User: What surface of the target, an S-protein homolog from Linum, does this antibody Fv cover?

Target: MTTTTTVTAAAWTVAVAVLLTMGWSADGQIVKTTDVTVTNWLSKGQDLTMHCKSKEDDLGEQVLHKLGTFSWHFIPNFFGKTLFFCSFSWDGSGGNRYFDIYVEKRDKDRCTDCKWIVSEVGPCWYNATTAAYDVCYGYKSSLL

Starting Fv: VH: QVQLQQSGTELKKPGASVKISCKATGYSVTDYYTEWIKQRPGHGLEWIGEIELEVNFRNYNENFKGKATFTANTSSNTVYMQLSSLTSEDSAVYYCARAEGFTPFDYWGQGTLVTVSA VL: DIVMTQSQKFMSTSVGDRVSVTCKASQNIENSLAWYQEKPGQSPKTLIYSASTRFSGVPDRFTGSASGTDFTLTITNVQSEDLAEYFCQQYYTFSKTFGGGTKLEIK

Folding the sequences together gives this model.
Amino acid sequence: MTTTTTVTAAAWTVAVAVLLTMGWSADGQIVKTTDVTVTNWLSKGQDLTMHCKSKEDDLGEQVLHKLGTFSWHFIPNFFGKTLFFCSFSWDGSGGNRYFDIYVEKRDKDRCTDCKWIVSEVGPCWYNATTAAYDVCYGYKSSLL
Amino acid sequence: QVQLQQSGTELKKPGASVKISCKATGYSVTDYYTEWIKQRPGHGLEWIGEIELEVNFRNYNENFKGKATFTANTSSNTVYMQLSSLTSEDSAVYYCARAEGFTPFDYWGQGTLVTVSA
Amino acid sequence: DIVMTQSQKFMSTSVGDRVSVTCKASQNIENSLAWYQEKPGQSPKTLIYSASTRFSGVPDRFTGSASGTDFTLTITNVQSEDLAEYFCQQYYTFSKTFGGGTKLEIK
């Protein structure tokens, strides 16, 4: 059974006002958003506990069951500074594992629907060119 | 019970390609990783890569990127590895194996001998 | 990539002996290590996983142990059917690697 949770990640009044101004252009253009989705791909059916935040937004603790997902969307900072940092844990992980799930310099030009699977070994990014999760990263060793 | 049956011996010329099949019985290939391993005489075992079909995960050893490609036919419960642009260095026994996740390989196929010679 | 070194390529022993096959990881891999046995003319099979846990059906005379990055497969009361090549493998990272193998000969 796949569980999906979607959260809008935006700074309240200030970021909302900027987003609304951009979304109200005279020609009615829709403001382009970036979506990030994390899927629990732990191999032994463990629940994945994740907690992601940016400078402006705290997405709260999320518990994903097997193949469960958590999604959020945002408009990347026009100064190229958007960063979402996540902690991950599961039964047997020995504490938190850390990863920068969205780094604007890394991700802005490669995805607007940024899909990740998270395993015991690390997260893997969905590569639309190959239609596969084939770009994989190790976890950070600490809160650096 | 659980078995992986590989296709038979292949004799190929340099520059050709080969496609090795790995048919699973006793489980669905969509529920497990399929691993591929190369063994040349005197060179031990070399991990080629793995495929997981439920989320479409693929992970290749850097040395085999561009050389090996994984595909599957889930209706026949079969995973394939294609090796392209064959050279004498590709002459080896190739194994498929099953893994539950990022765990060791619990069942192995019988191996497929590929010989590349002019 | 994590390099797995099996420094002894060949070992010779007699039935009833105790032997130890060693494997060293180039970095900390926790307990994400497996041991495989490949008998002549047969496919490899798993002996040990998680550094020290025997796979189903593996005799008690095979034991795995770890000290830091040093891993050992110990075979007690060696039998003639233990003639094989033994490989360690790490599965700690996405770039899985095998040791070079140790051939065990039985006199």

Advisor: It covers a largely hydrophobic patch, including loop residues W41 and V121 and strand residues I117, C124 and C136, and pairs backbone to backbone with the target strand at Y133. Structures and binding effects alike are evaluated in silico, not measured. Numbering is sequential along each chain.

User: The first trial is heavy-chain R58G, in CDR-H2, where the arginine's backbone hydrogen-bonds to target Y133. Which is predicted to bind more tightly, the variant or the parent, meaning the best design so far?

Advisor: The parent, by far. The variant has no reliable pose. Glycine could make the same bond, so its flexibility may be the problem.

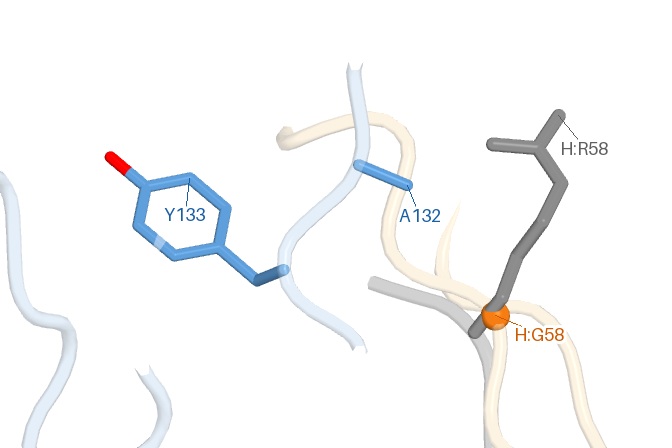
Heavy-chain R58G laid onto the parent's pose near target A132 and Y133, with the old residue gray, the new orange and the target blue. Throughout, dashed lines are the polar contacts of just the one model drawn; the text follows the consensus of the predictions, so the two can differ.

User: Heavy-chain S28T and V29I in CDR-H1, with P104A in CDR-H3, replace residues lacking steady target contact. Is this predicted to be a gain-of-binding variant?

Advisor: Yes, a gain is predicted, and it becomes the parent. The new residues make no steady contact either, so the interface doesn't explain it.

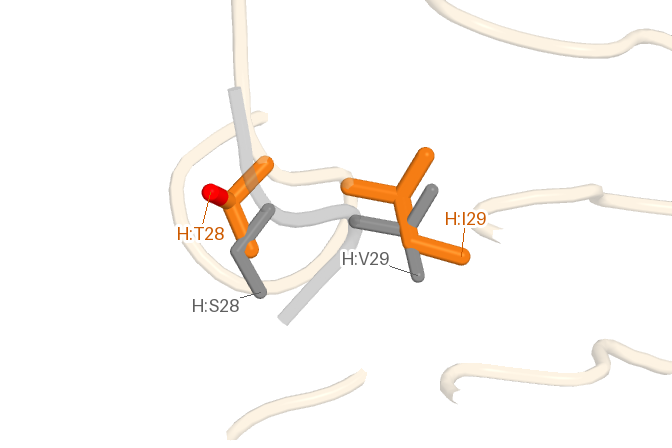
Heavy-chain S28T and V29I, with no target residue nearby.

User: Heavy-chain F57 rests against target W41, I117 and C124. What's the likely effect of F57D?

Advisor: A large loss in predicted binding, with no dependable pose. Presumably a small, charged carboxylate cannot replace a ring among these nonpolar side chains.

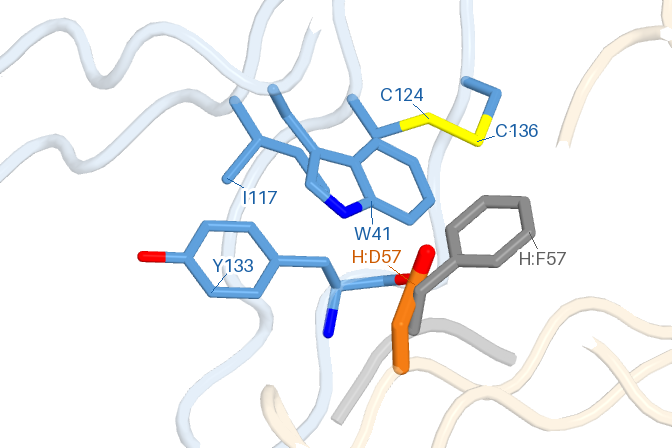
Heavy-chain F57D laid onto the parent's pose near target W41, I117 and C124.

User: In CDR-H3, heavy-chain E100 and G101 graze target S43, while F102 meets target W41, S119 and V121. Is a variant with E100I, G101I and F102W expected to bind less well than the parent?

Advisor: Yes, much weaker binding is predicted, and the pose is uncertain. Added bulk may crowd the loop, though no single change can be blamed.

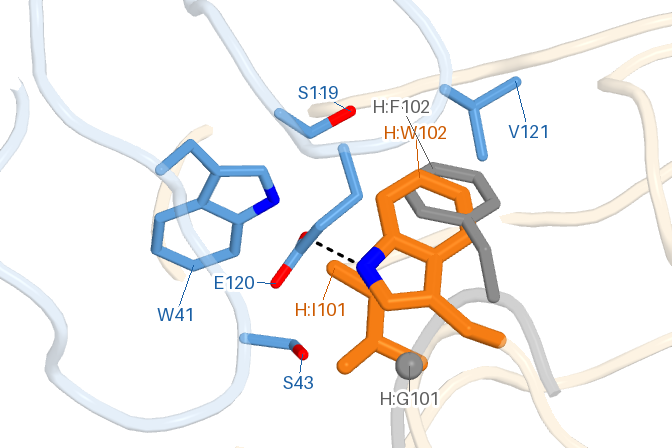
Heavy-chain F102W and G101I near target W41, S43, S119 and V121.

User: Light-chain F94, in CDR-L3, covers target V121, G122, C124, C136 and Y137. If we introduce F94E, should we expect improvement?

Advisor: No, expect a steep decline. The antibody cannot be placed confidently, probably because burying a charge on this hydrophobic surface is costly.

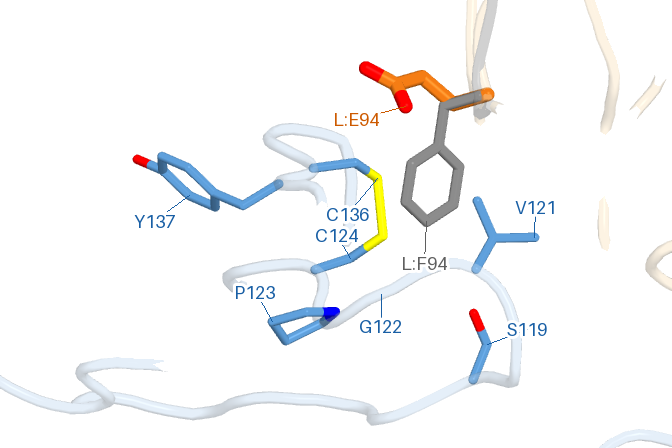
Light-chain F94E laid onto the parent's pose near target V121, C124 and C136.

User: Heavy-chain Y33 touches target W41, heavy-chain F57 meets W41, I117 and C124, and heavy-chain G101 brushes S43. Compare the Y33M, F57W and G101Y variant with the parent: which is expected to bind more tightly?

Advisor: The parent, by a wide predicted margin. No clear pose emerges. The two larger residues may not fit, but their effects cannot be separated from the methionine's.

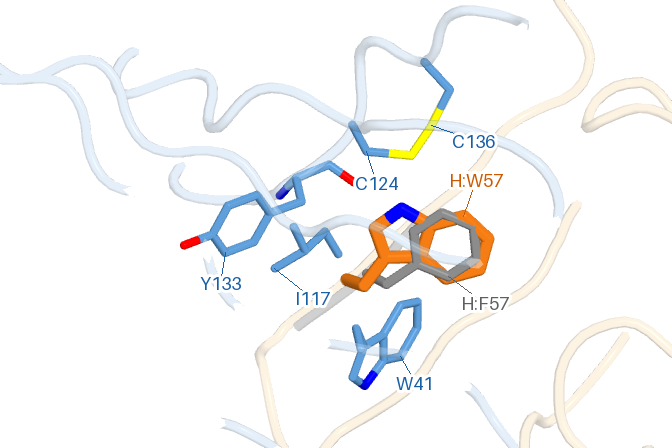
Heavy-chain F57W near target W41, I117 and C124.

User: Heavy-chain N56 hydrogen-bonds to target A131's backbone, touches A132 and pairs with Y133's backbone. Should N56D be considered a predicted gain-of-binding variant?

Advisor: No, a large loss is predicted, without a trustworthy pose. Aspartate has a similar shape, but its charged side chain cannot donate a hydrogen bond, which may cost the link to target A131.

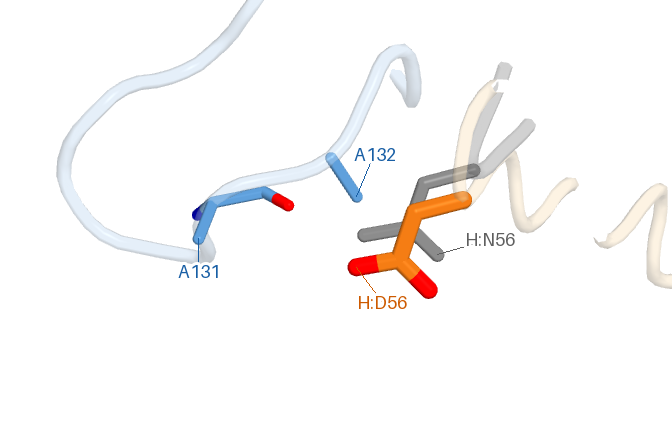
Heavy-chain N56D laid onto the parent's pose near target A131 and A132.

User: Light-chain N31D and S32K in CDR-L1, with T53N in CDR-L2, alter residues with no lasting target contact. What's the likely effect?

Advisor: A gain in predicted binding, and all three carry forward. None engages the target steadily afterward, so the contacts offer no explanation.

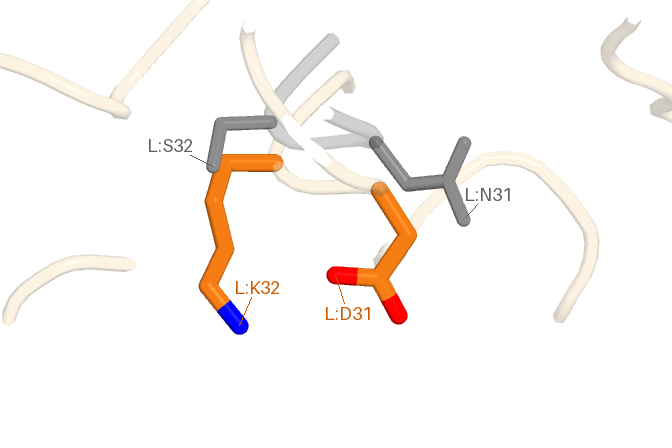
Light-chain N31D and S32K, with no target residue nearby.

User: Heavy-chain N56 still lies along target A131, A132 and Y133. Is the N56W variant expected to bind less well than the parent?

Advisor: Yes, weaker binding is predicted. Tryptophan keeps the backbone pairing with target Y133 but loses the A131 bond and A132 contact, suggesting that a compact amide suits this strand better.

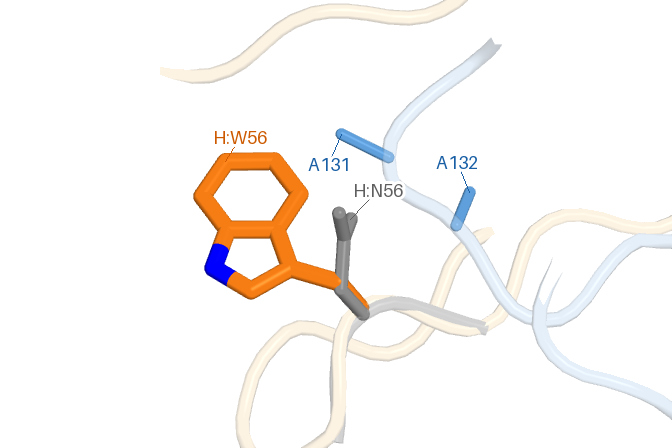
Heavy-chain N56W beside target A131 and A132.

User: Heavy-chain Y33 and V55 touch target W41, and heavy-chain N56 holds that same strand. If we introduce Y33D, V55L and N56R, should we expect the binder to improve?

Advisor: No, expect a decline. Leucine still touches target W41, and arginine keeps both hydrogen bonds while leaning on target A131 instead of A132. Aspartate loses contact with W41, a plausible cause that this trial doesn't isolate.

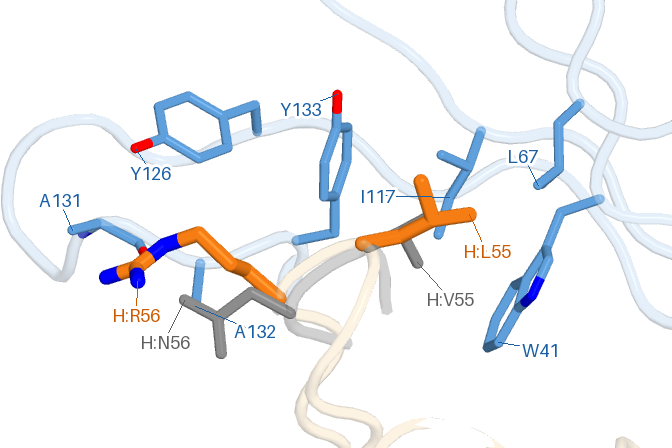
Heavy-chain N56R and V55L near target W41, A131 and Y133.

User: Heavy-chain E54 and G101 skim target L67 and S43 respectively, and heavy-chain R58 pairs with Y133. Which is predicted to bind more tightly, the parent or a variant with E54S, R58Y and G101V?

Advisor: The parent is strongly favored in the prediction. Serine makes no steady contact, tyrosine keeps the pairing and adds target A132, and valine presses against target S43. However, heavy-chain N56 loses its hold on A131 and A132, which may outweigh those additions.

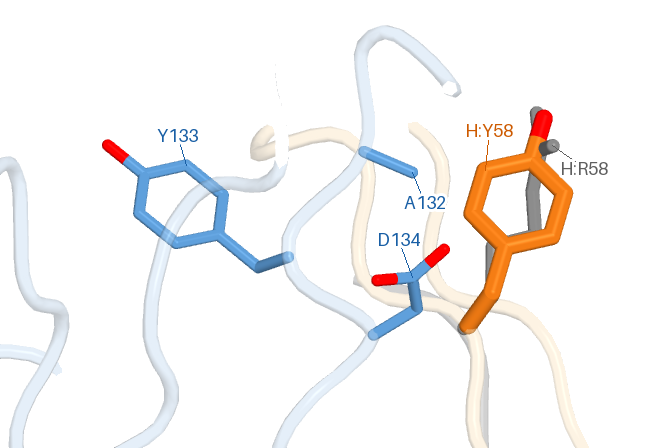
Heavy-chain R58Y beside target A132, Y133 and D134.

User: Light-chain F94 now sits on target V121, G122, C124 and C136. Does F94L count as a predicted gain-of-binding variant?

Advisor: No, predicted binding falls sharply. Leucine touches target V121, C136 and Y137 but leaves G122 and C124, while heavy-chain F102 picks up target E120. Hydrophobicity alone seems insufficient; the flat ring probably fits better.

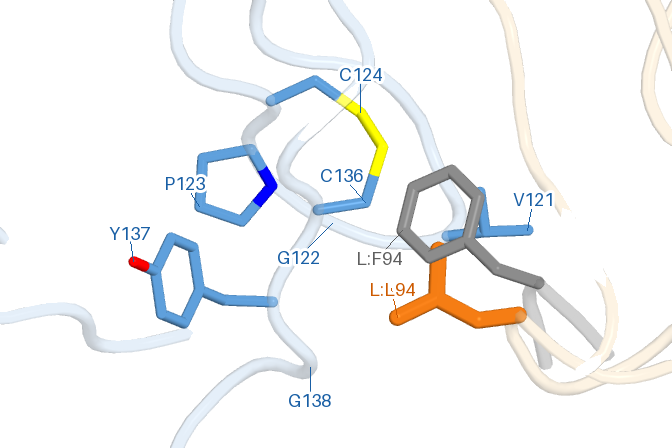
Light-chain F94L near target V121, C124, C136 and Y137.

User: Heavy-chain V55 touches target W41, heavy-chain F57 meets W41, I117, C124 and C136, and light-chain F94 covers the V121 patch. What's the likely effect of combining V55W, F57Y and F94Y?

Advisor: A large loss in binding is predicted. Heavy-chain W55 spreads over target T39, W41, L67, I117 and Y133, while heavy-chain Y57 loses I117. Light-chain Y94 keeps its patch, adds target Y137, and hydrogen-bonds to S119 and G122's backbone. These extra contacts don't explain the loss; crowding or buried hydroxyls might.

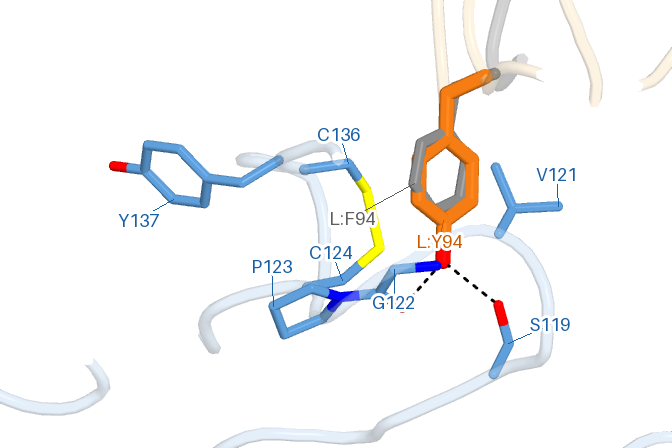
Light-chain F94Y near target S119, V121, G122 and Y137.

User: Heavy-chain V55 and F102 both touch target W41, the latter also S119 and V121, and light-chain F94 covers its usual patch. With V55K, F102L and F94N, is the variant expected to bind less well than the parent?

Advisor: Yes, far weaker binding is predicted, with no settled pose. Removing two rings and adding a charge probably undermines the nonpolar interface.

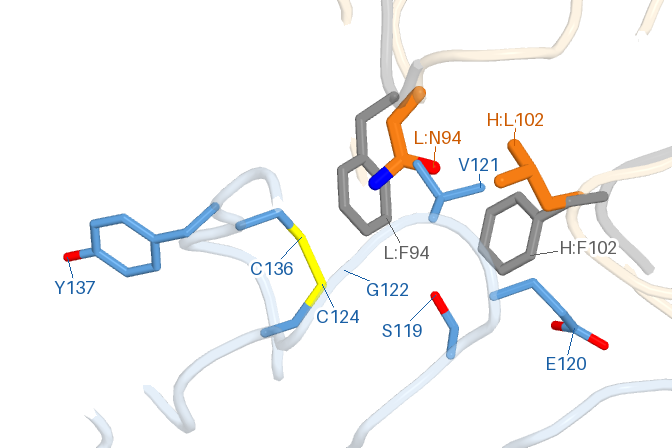
Light-chain F94N and heavy-chain F102L laid onto the parent's pose near target S119, V121 and C136.

User: Heavy-chain Y33, in CDR-H1, leans on target W41. If we introduce Y33F, should we expect improvement?

Advisor: Yes, a large improvement is expected, and this becomes the parent. Phenylalanine still meets W41, so the contacts don't explain the gain. Only the hydroxyl goes, and it may be costly to bury there.

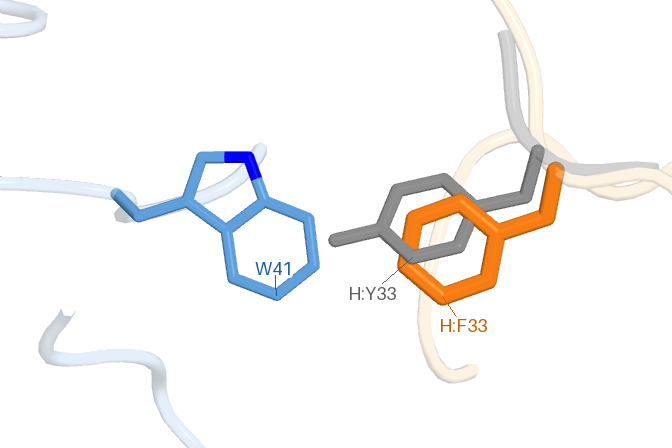
Heavy-chain Y33F beside target W41.

User: Heavy-chain T28 has no steady contact, while heavy-chain E52 and V55 touch target W41. Compare the T28S, E52Y and V55L variant with the parent: which is expected to bind more tightly?

Advisor: The parent is predicted to. Serine makes no steady contact, tyrosine and leucine both meet target W41, and leucine adds L67. Heavy-chain F57 loses target I117, perhaps nudged by its larger neighbors.

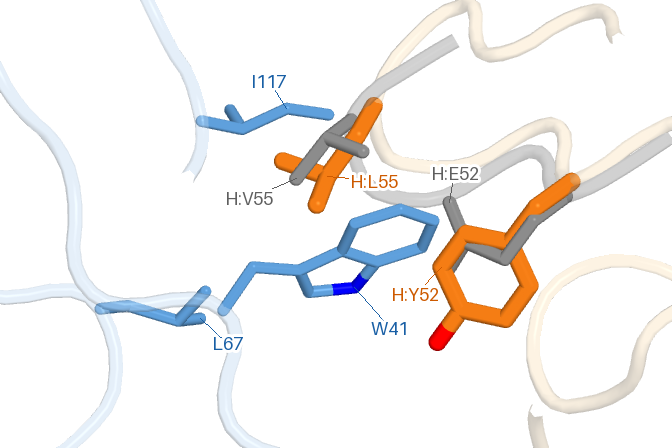
Heavy-chain V55L and E52Y near target W41, L67 and I117.

User: Which design is best overall?

Advisor: The one carrying heavy-chain S28T, V29I, Y33F and P104A with light-chain N31D, S32K and T53N. Its interface is confidently modelled, and its predicted binding is far better than the starting design's.

Final Fv: VH: QVQLQQSGTELKKPGASVKISCKATGYTITDYFTEWIKQRPGHGLEWIGEIELEVNFRNYNENFKGKATFTANTSSNTVYMQLSSLTSEDSAVYYCARAEGFTAFDYWGQGTLVTVSA VL: DIVMTQSQKFMSTSVGDRVSVTCKASQNIEDKLAWYQEKPGQSPKTLIYSASNRFSGVPDRFTGSASGTDFTLTITNVQSEDLAEYFCQQYYTFSKTFGGGTKLEIK

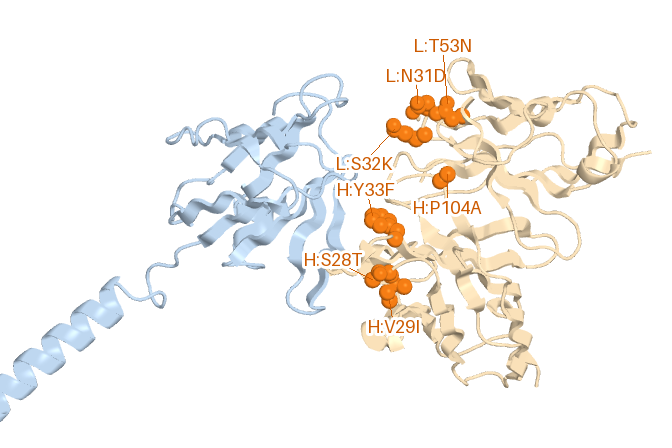
The final complex, with the target pale blue, the binder pale orange and the changed side chains as orange spheres.

User: What does this target want from a binder?

Advisor: The predictions favor phenylalanines over its hydrophobic patch: heavy-chain F33, F57 and F102 around target W41, and light-chain F94 across target V121, G122, C124 and C136. Heavy-chain E52 and V55 also flank W41, though they and F102 are never changed alone. Along the target strand from A131 to Y133, the favored residues are a compact hydrogen-bond donor, heavy-chain N56, and heavy-chain R58, both pairing through their backbones.

The predictions disfavor acids at heavy-chain 56 and 57 or light-chain 94, tryptophan at heavy-chain 56, glycine at heavy-chain 58, leucine at light-chain 94, and enlarging several interface residues at once. Changes outside the contact surface can help, while extra contacts alone don't ensure better predicted binding.